# Designing a minibinder against a Streptomyces DUF4440 protein

The target was a DUF4440 domain-containing protein from Streptomyces.

Target sequence: MTHSPTLPPAATPGEAPTVELAEAAWLEAMTAGPDPMRPLLHPECVVVHSPVGRIDGVDAFLEHTARMGRITEIEAFDVTVQRFDGVAIVSCLQEMHIVYIPDATPFVVQAAVTRVWVPDGDGWLLAHMQLARRQPPG

Starting binder sequence: MKKKKLKGTKEFPVYRKIGNETYLVVITITRTDKGLTFKVKIDEDPDDDDDGKYTSDDFYYLVYLFLKRQ

Backbone model:
């Protein structure tokens, strides 16, 4: 078992030194769009989409997000982090506010989300994400 | 039954380009009884001259320091 010192983050989002910082960087990148998202994604990342049952690699996922409306607000709550050797698994509830047409009321997507992060150099890359749309009460 | 931890909220305002425009993005991290909550919201008032806003370089370092503290 090797011990590596944790260094303060450089200002490079794809090299976040902790999974919690990687999570913050990921959520910020989702509001910014596909170009800022790409450096956070492992080249072999897989995204599983619950509404339509798609399983996407990086290029297909980013093409999908480029066609989504603009995400103006995203919240991740009830966050649990499981840490194992070589992998961290984040589970959370998530709300995404998406605007497809300027001046329109945001469409809200609520999901239970799993994100799997793997180490890469001094940082973490997203290797897997699965969304399960949730039906809120009432 | 939960392990007691300090609750608290910290906001991290960051200037960022979205498309061809610069926006203020506010990242909020809250420690609650159920763990951490992360929120990212685009501030709709982008021409503000607020002092103390962070660049992306400073932002991740400050978030790291906040997350490391107990």
């Amino acid at each position: 078992m090797t011990h590596s010192p944790t260094l303060p983050p450089a200002a490079t989002p794809g090299e976040a030194p902790t999974v919690e910082l990687a999570e913050a960087a990921w959520l910020e990148a989702m509001t910014a769009g596909p170009d800022p998202m790409r450096p956070l994604l492992h080249p072999e990342c897989v995204v599983v989409h619950s509404p339509v049952g798609r399983i996407d690699g990086v290029d297909a996922f980013l093409e999908h997000t480029a066609r989504m409306g603009r995400i103006t607000e995203i919240e991740a709550f009830d966050v649990t982090v499981q840490r194992f050797d070589g992998v961290a698994i984040v589970s959370c509830l998530q709300e995404m506010h998406i605007v497809y047409i300027p001046d329109a009321t945001p469409f809200v997507v609520q999901a239970a989300v799993t994100r799997v992060w793997v180490p890469d150099g001094d940082g973490w890359l997203l290797a897997h994400m699965q969304l399960a749309r949730r039906q809120p009460p009432g | 039954m939960k392990k007691k931890k300090l609750k608290g909220t910290k906001e991290f305002p960051v200037y960022r380009k979205i498309g061809n425009e610069t926006y203020l993005v506010v990242i909020t991290i809250t420690r609650t009884d159920k763990g951490l909550t992360f929120k990212v919201k685009i501030d709709e008032d982008p021409d503000d001259d607020d002092d103390g806003k962070y660049t992306s370089d400073d932002f991740y370092y400050l978030v790291y320091l906040f997350l490391k503290r107990q």

Every structure and binding effect described here is a computational prediction, not a measurement.

## Step 1: Y23R + Y64R

The predicted effect of Y23R + Y64R on binding was detrimental. These replacements exchanged aromatic rings for flexible, positive side chains in the binder's second strand and its helix. Neither the starting design nor the variant could be placed reliably on the target, so no contact explained the decline. The starting design remained the current lead.

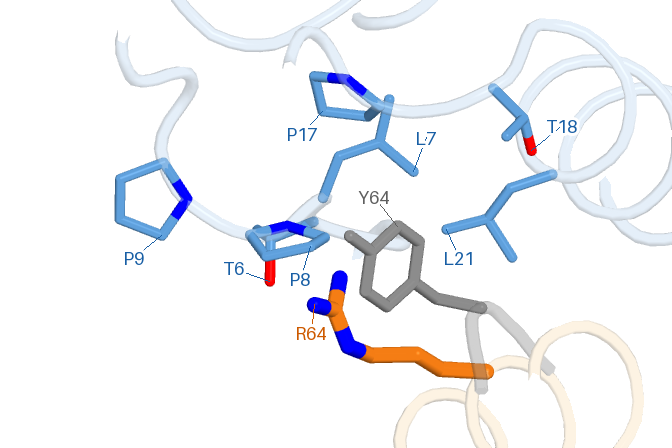
Y64R is shown with target residues including Pro17, Thr18 and Leu21, with the old side chain gray, the new one orange and the target's residues blue. Dashes in these pictures mark polar contacts in a single prediction; only those that persist from model to model count as bonds in the text.

## Step 2: F38L + I42Y

Where F38L + I42Y was made, the binder's predicted affinity slipped. Both positions lay in the binder's third strand, which gave up an aromatic ring at 38 and acquired one at 42. The binding geometry stayed uncertain, leaving the cause open, and the pair was dropped.

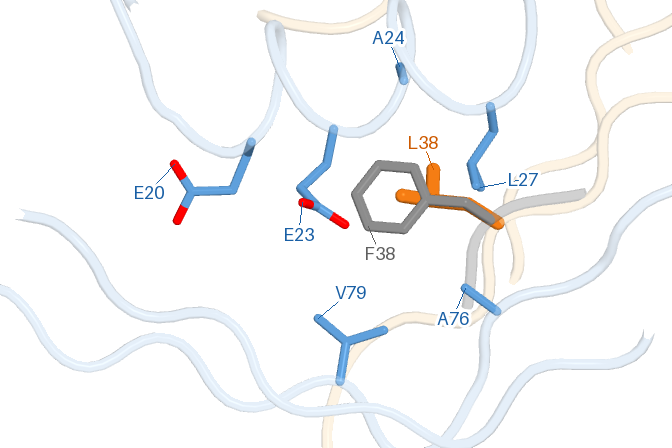
F38L is shown with target residues including Ala24, Leu27, Ala76 and Val79.

## Step 3: Y23K + K34I + K41L + E44Q

Y23K + K34I + K41L + E44Q rendered the binder less potent in the prediction than the current lead. The binder gained a charge in its second strand and lost charges in its third strand and at loop positions 34 and 44. With no dependable model of the complex, no single replacement could be blamed, and none was kept.

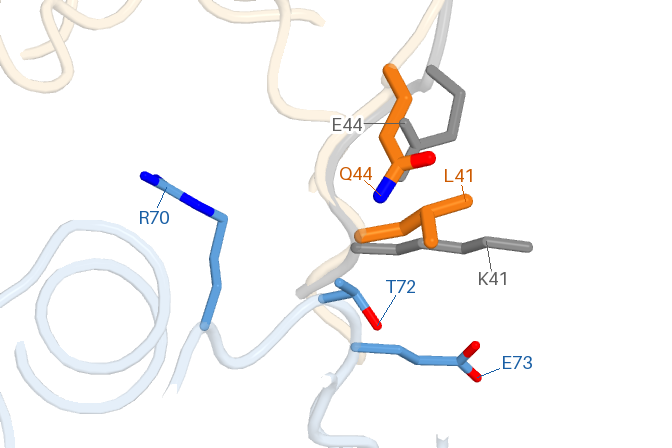
K41L and E44Q are shown with target Arg70, Thr72 and Glu73.

## Step 4: D57E + L67R

The modelled grip of the D57E + L67R variant on the target loosened. In the binder's helix, one replacement lengthened an acidic side chain and the other put a charge in place of a hydrophobic one. There was still no trustworthy interface to interpret, and the starting design stood.

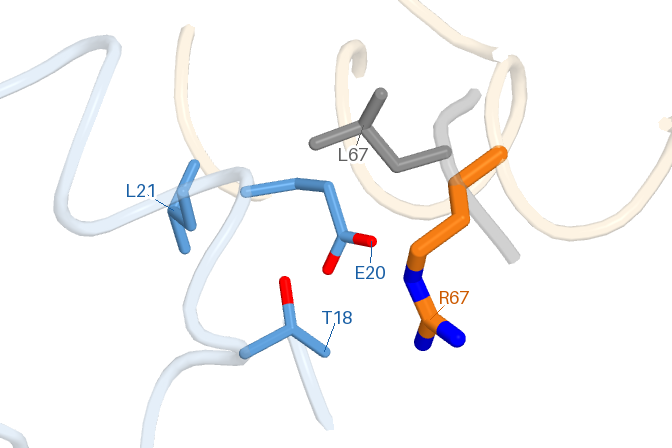
L67R is shown with target Thr18, Glu20 and Leu21.

## Step 5: T37R + D49F + S56E + D57K

Here was the takeaway for T37R + D49F + S56E + D57K: predicted binding improved. A well-defined complex appeared for the first time. Arg37, in the binder's third strand, formed a salt bridge with target Glu75 and lay against target Phe77. Arginine suits such a site because its long stem and flat, charged tip can cover a ring while reaching an acid.

The binder's Phe49, in a loop, and Glu56 and Lys57, in the helix, made no lasting contact with the target, although indirect contributions were possible. All four replacements were carried into the current lead.

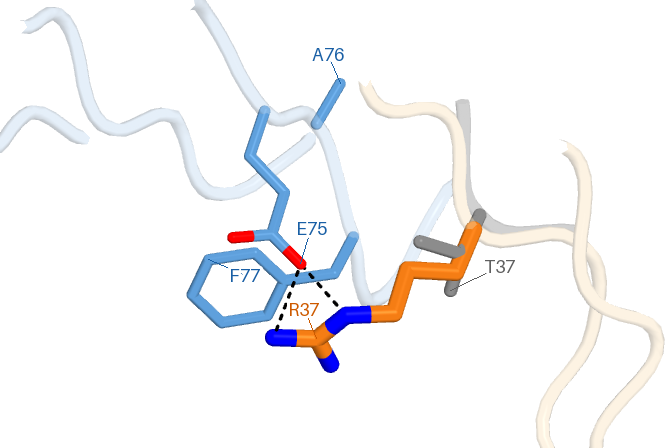
T37R is shown with target Glu75, Ala76 and Phe77.

## Step 6: R16K + I27A

The computed effect of R16K + I27A on binding was unfavorable. In the current lead, Arg16 of the binder's first strand formed a salt bridge with Glu28 on a target helix, and Ile27 of its second strand touched the same glutamate. The variant had no settled position on the target. Lysine kept the charge but lacked arginine's broad hydrogen-bonding tip, while alanine offered less surface than isoleucine. Either difference could have mattered, and both replacements were discarded.

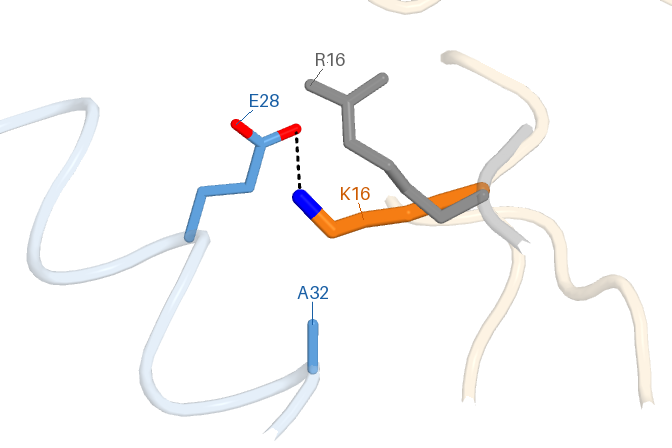
R16K is shown with target Glu28 and Ala32.

## Step 7: I27P + Y60H

I27P + Y60H left the binder with lower predicted potency than the current lead. Binder Ile27 had touched target Glu28, and Tyr60, in the binder's helix, had rested against target Leu21 and Ala25. The variant could not be placed with confidence. Proline lacks a backbone NH and may have disturbed the strand, while the smaller, more polar histidine may have covered the nonpolar patch poorly. The pair was not kept.

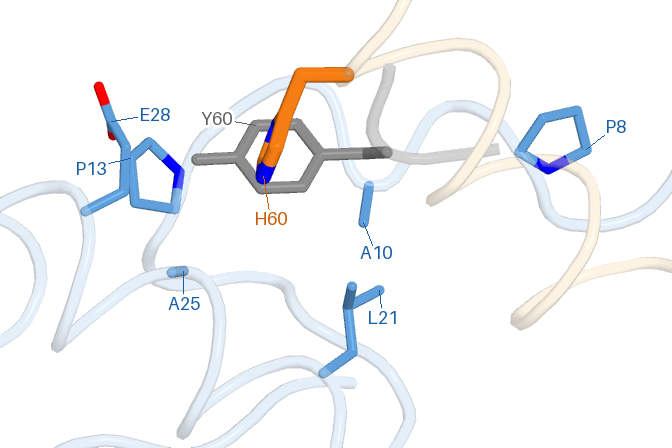
Y60H, with the variant laid onto the earlier design's pose, is shown with target residues including Leu21, Ala25 and Glu28.

## Step 8: Y60S

The predicted grip of the Y60S variant loosened. Serine kept a hydroxyl but removed the ring that had covered target Leu21 and Ala25, and the complex became ill-defined. This lone replacement suggested that binder position 60 needed a large side chain with ample nonpolar surface, a reading consistent with the histidine variant. Tyr60 stayed.

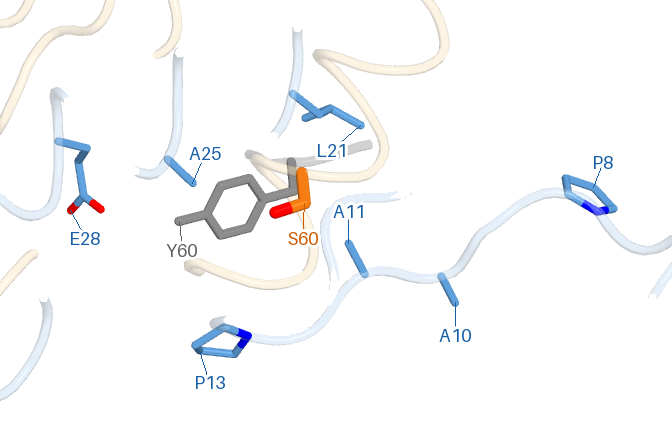
Y60S is shown with target residues including Pro13, Leu21, Ala25 and Glu28.

## Step 9: R37T + Y61R

For R37T + Y61R, the takeaway was that predicted binding deteriorated. Binder Arg37 had engaged target Glu75 and Phe77, whereas Tyr61, in the binder's helix, had no persistent target contact. The variant lacked a reliable binding geometry. Losing the arginine seemed the likelier cause, but this step alone could not separate the two, and the current lead was unchanged.

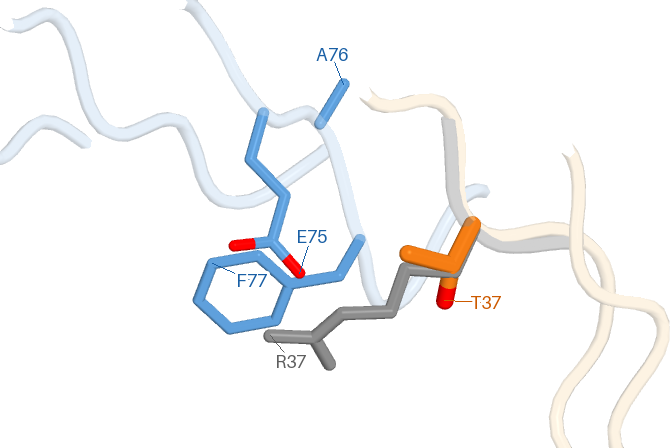
R37T is shown with target Glu75, Ala76 and Phe77.

## Step 10: R16Y + V25M + R37W + I42L

The effect of R16Y + V25M + R37W + I42L on predicted binding was strongly detrimental. No convincing complex remained. Neutral aromatics at binder positions 16 and 37 could not reproduce the salt bridges to target Glu28 and Glu75, a plausible reason for the large decline. However, binder Val25, in the second strand, had also grazed target Glu28 and Thr31, and binder Ile42 had made a backbone hydrogen bond with target Thr72. The blame could not be divided, and the set was dropped.

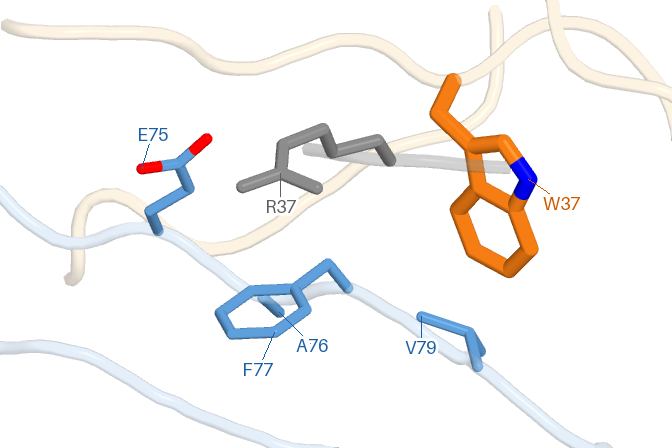
R37W, with the variant laid onto the earlier design's pose, is shown with target Glu75, Ala76, Phe77 and Val79.

## Step 11: R37T

Where R37T was made alone, the binder's computed affinity slipped. Short, neutral threonine could not supply the salt bridge to target Glu75 and presumably covered less of target Phe77. The complex lost its definition even though the other replacements from step 5 were present. This isolated Arg37 as an important part of that earlier gain, and it was retained.

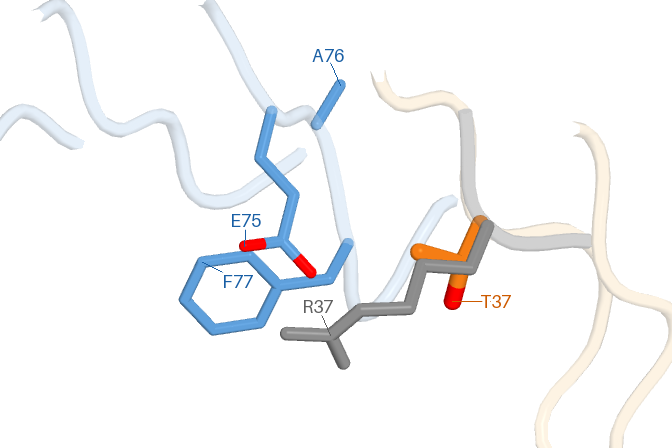
R37T is shown with target Glu75, Ala76 and Phe77.

## Step 12: Y61R

Y61R left the binder about as potent as the current lead in the prediction. Neither tyrosine nor arginine at this helix position held a steady contact with the target, which probably explained the tolerance. Binder Arg16 picked up a contact with target Ala32, without evident benefit. The result pointed to R37T as the source of the loss in step 9. Y61R was not adopted.

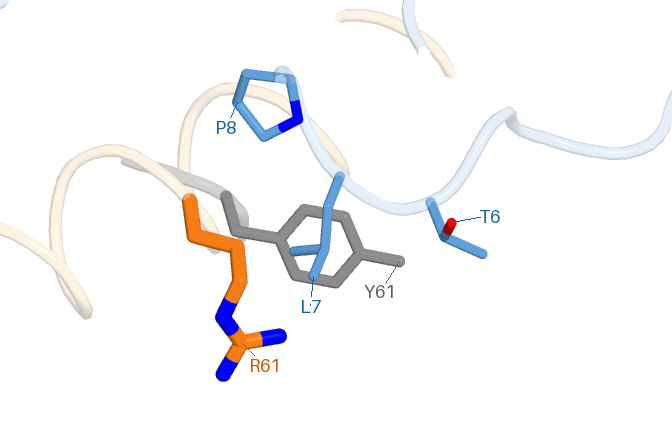
Y61R is shown with target Thr6, Leu7 and Pro8.

## Step 13: V14M

The modelled grip of the V14M variant on the target tightened greatly. Val14, in the binder's first strand, had made no stable target contact, but the longer, flexible methionine reached target Glu28. A glutamate has a nonpolar stem beneath its charged tip, and methionine may have found useful packing there.

Elsewhere, binder Arg16 gained a contact with target Ala32, and binder Ile27 switched from target Glu28 to Ala24. The Ala32 contact had also appeared in the neutral step 12, so it was unlikely to explain the gain alone. The V14M variant became the current lead.

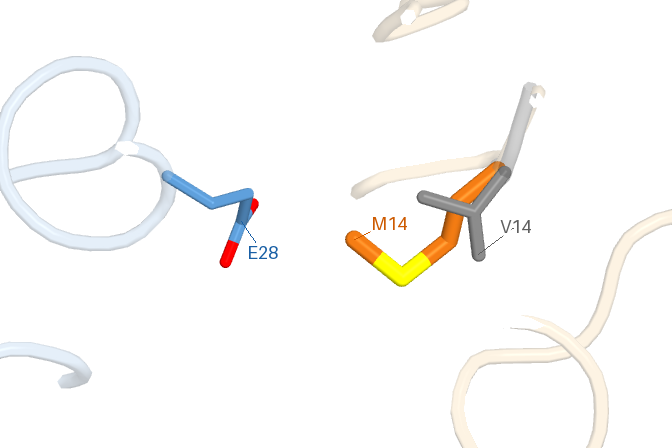
V14M is shown with target Glu28.

## Step 14: I18Q + K39A + I42H + Y64V

The takeaway for I18Q + K39A + I42H + Y64V was that predicted binding deteriorated sharply. In the binder's first strand, Ile18 had touched target Ala32. In its third strand, Lys39 had formed a salt bridge with target Glu73, while Ile42 had nestled against target Thr31 and Thr72. Binder Tyr64 had covered target Pro17 and Leu21.

The variant had no credible placement. It made two hydrophobic positions more polar, removed a charge and shrank an aromatic side chain, any of which might have contributed. None of these replacements was kept.

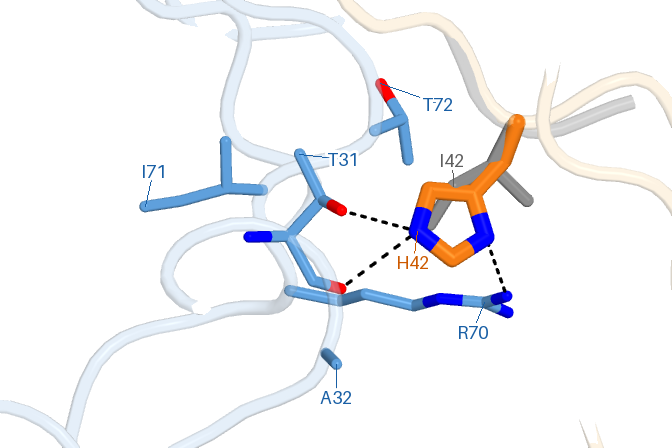
I42H is shown with target residues including Thr31, Arg70 and Thr72.

## Step 15: R16N + I18T + F38I + I42Y

The predicted effect of R16N + I18T + F38I + I42Y on binding was severely detrimental. Binder Arg16 had paired with target Glu28 and touched Ala32 and Pro36, and binder Ile18 had also met that alanine. Binder Phe38 had sat against target Ala24, Leu27 and Val79, with its backbone hydrogen-bonded to target Ala76.

The complex again became uncertain. Shorter side chains at binder positions 16, 18 and 38 may have given up charge pairing and hydrophobic coverage, and tyrosine at 42 may have fitted poorly beside target Thr31 and Thr72. These possibilities were not separated, and the current lead stood.

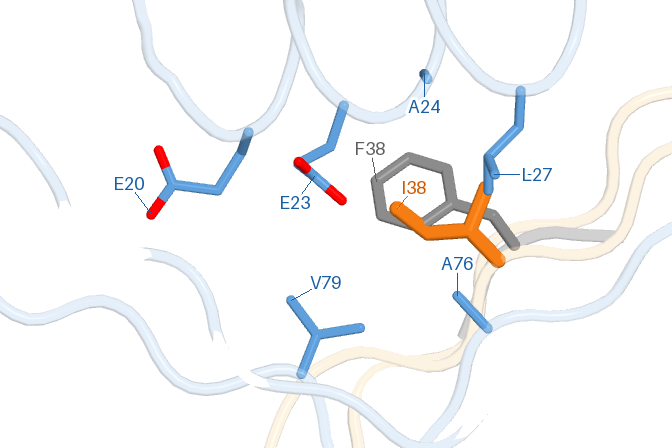
F38I is shown with target residues including Ala24, Leu27, Ala76 and Val79.

## Step 16: I27M + I42L

Where I27M + I42L was made, the binder's predicted affinity climbed. Binder Met27 kept the contact with target Ala24. Binder Leu42 preserved the packing against target Thr31 and Thr72 and the backbone hydrogen bond to Thr72, and additionally reached target Arg70.

Both replacements stayed hydrophobic while removing a branch next to the backbone, which may have allowed a closer fit. Neither was tried alone, so the credit belonged to the pair. I42L had also been in the step 10 variant, where the accompanying replacements could have masked any benefit. Both were carried forward.

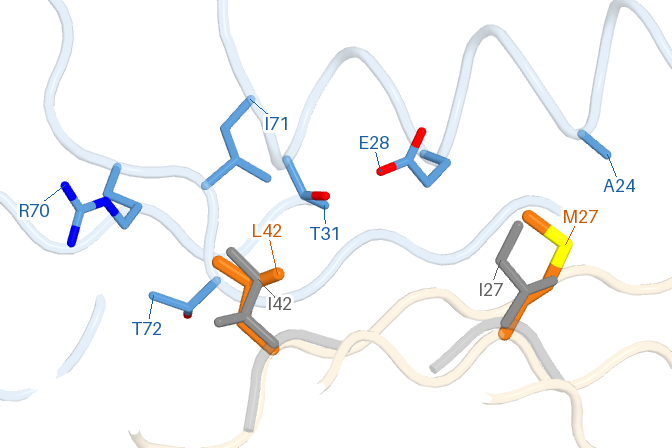
I42L and I27M are shown with target residues including Ala24, Thr31, Arg70 and Thr72.

## The final design and what the predictions favored

The best design overall came from step 16 and carried V14M + I27M + T37R + I42L + D49F + S56E + D57K. Its predicted binding was far better than the starting design's, and its interface was modelled with confidence.

Final binder sequence: MKKKKLKGTKEFPMYRKIGNETYLVVMTITRTDKGLRFKVKLDEDPDDFDDGKYTEKDFYYLVYLFLKRQ

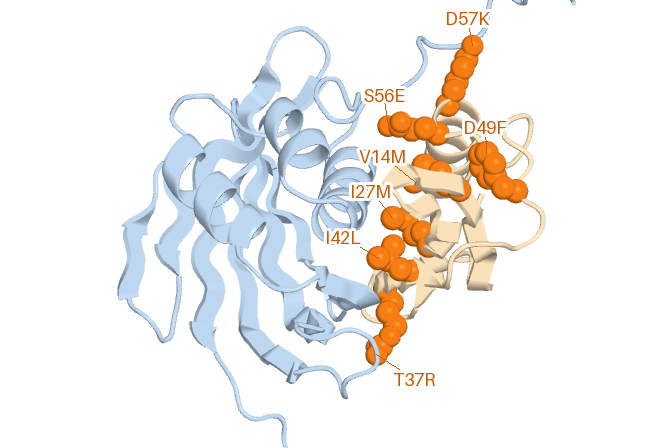
The whole final complex is shown with the target pale blue, the binder pale orange and the side chains that differ from the start as orange spheres.

The predictions favored a binder whose third strand ran alongside a target strand, with the backbones of binder Phe38, Val40 and Leu42 hydrogen-bonded to target Ala76, Ile74 and Thr72, respectively. Their hydrophobic side chains covered the neighboring target helix around Ala24, Leu27 and Thr31. The alternating positions held long, positive side chains: binder Arg37 paired with target Glu75, and binder Lys39 and Lys41 met target Glu73.

Around target Glu28, the favored binder supplied Met14 for packing, Arg16 for a salt bridge and Tyr60 for a hydrogen bond. Nonpolar surface completed the interface, with binder Ile18 on target Ala32, binder Met27 on target Ala24, and the binder's Tyr60, Val63, Tyr64 and Leu67 along the target patch around Leu21.

Single replacements gave the firmest support to Met14, Arg37 and Tyr60, while binder position 61 tolerated arginine. The predictions disfavored short, polar side chains at 37 and 60. Less certainly, because the replacements came in groups, they argued against replacing binder Arg16 or Lys39, shrinking Ile18, Phe38 or Tyr64, putting alanine or proline at 27, or placing an aromatic ring at 42.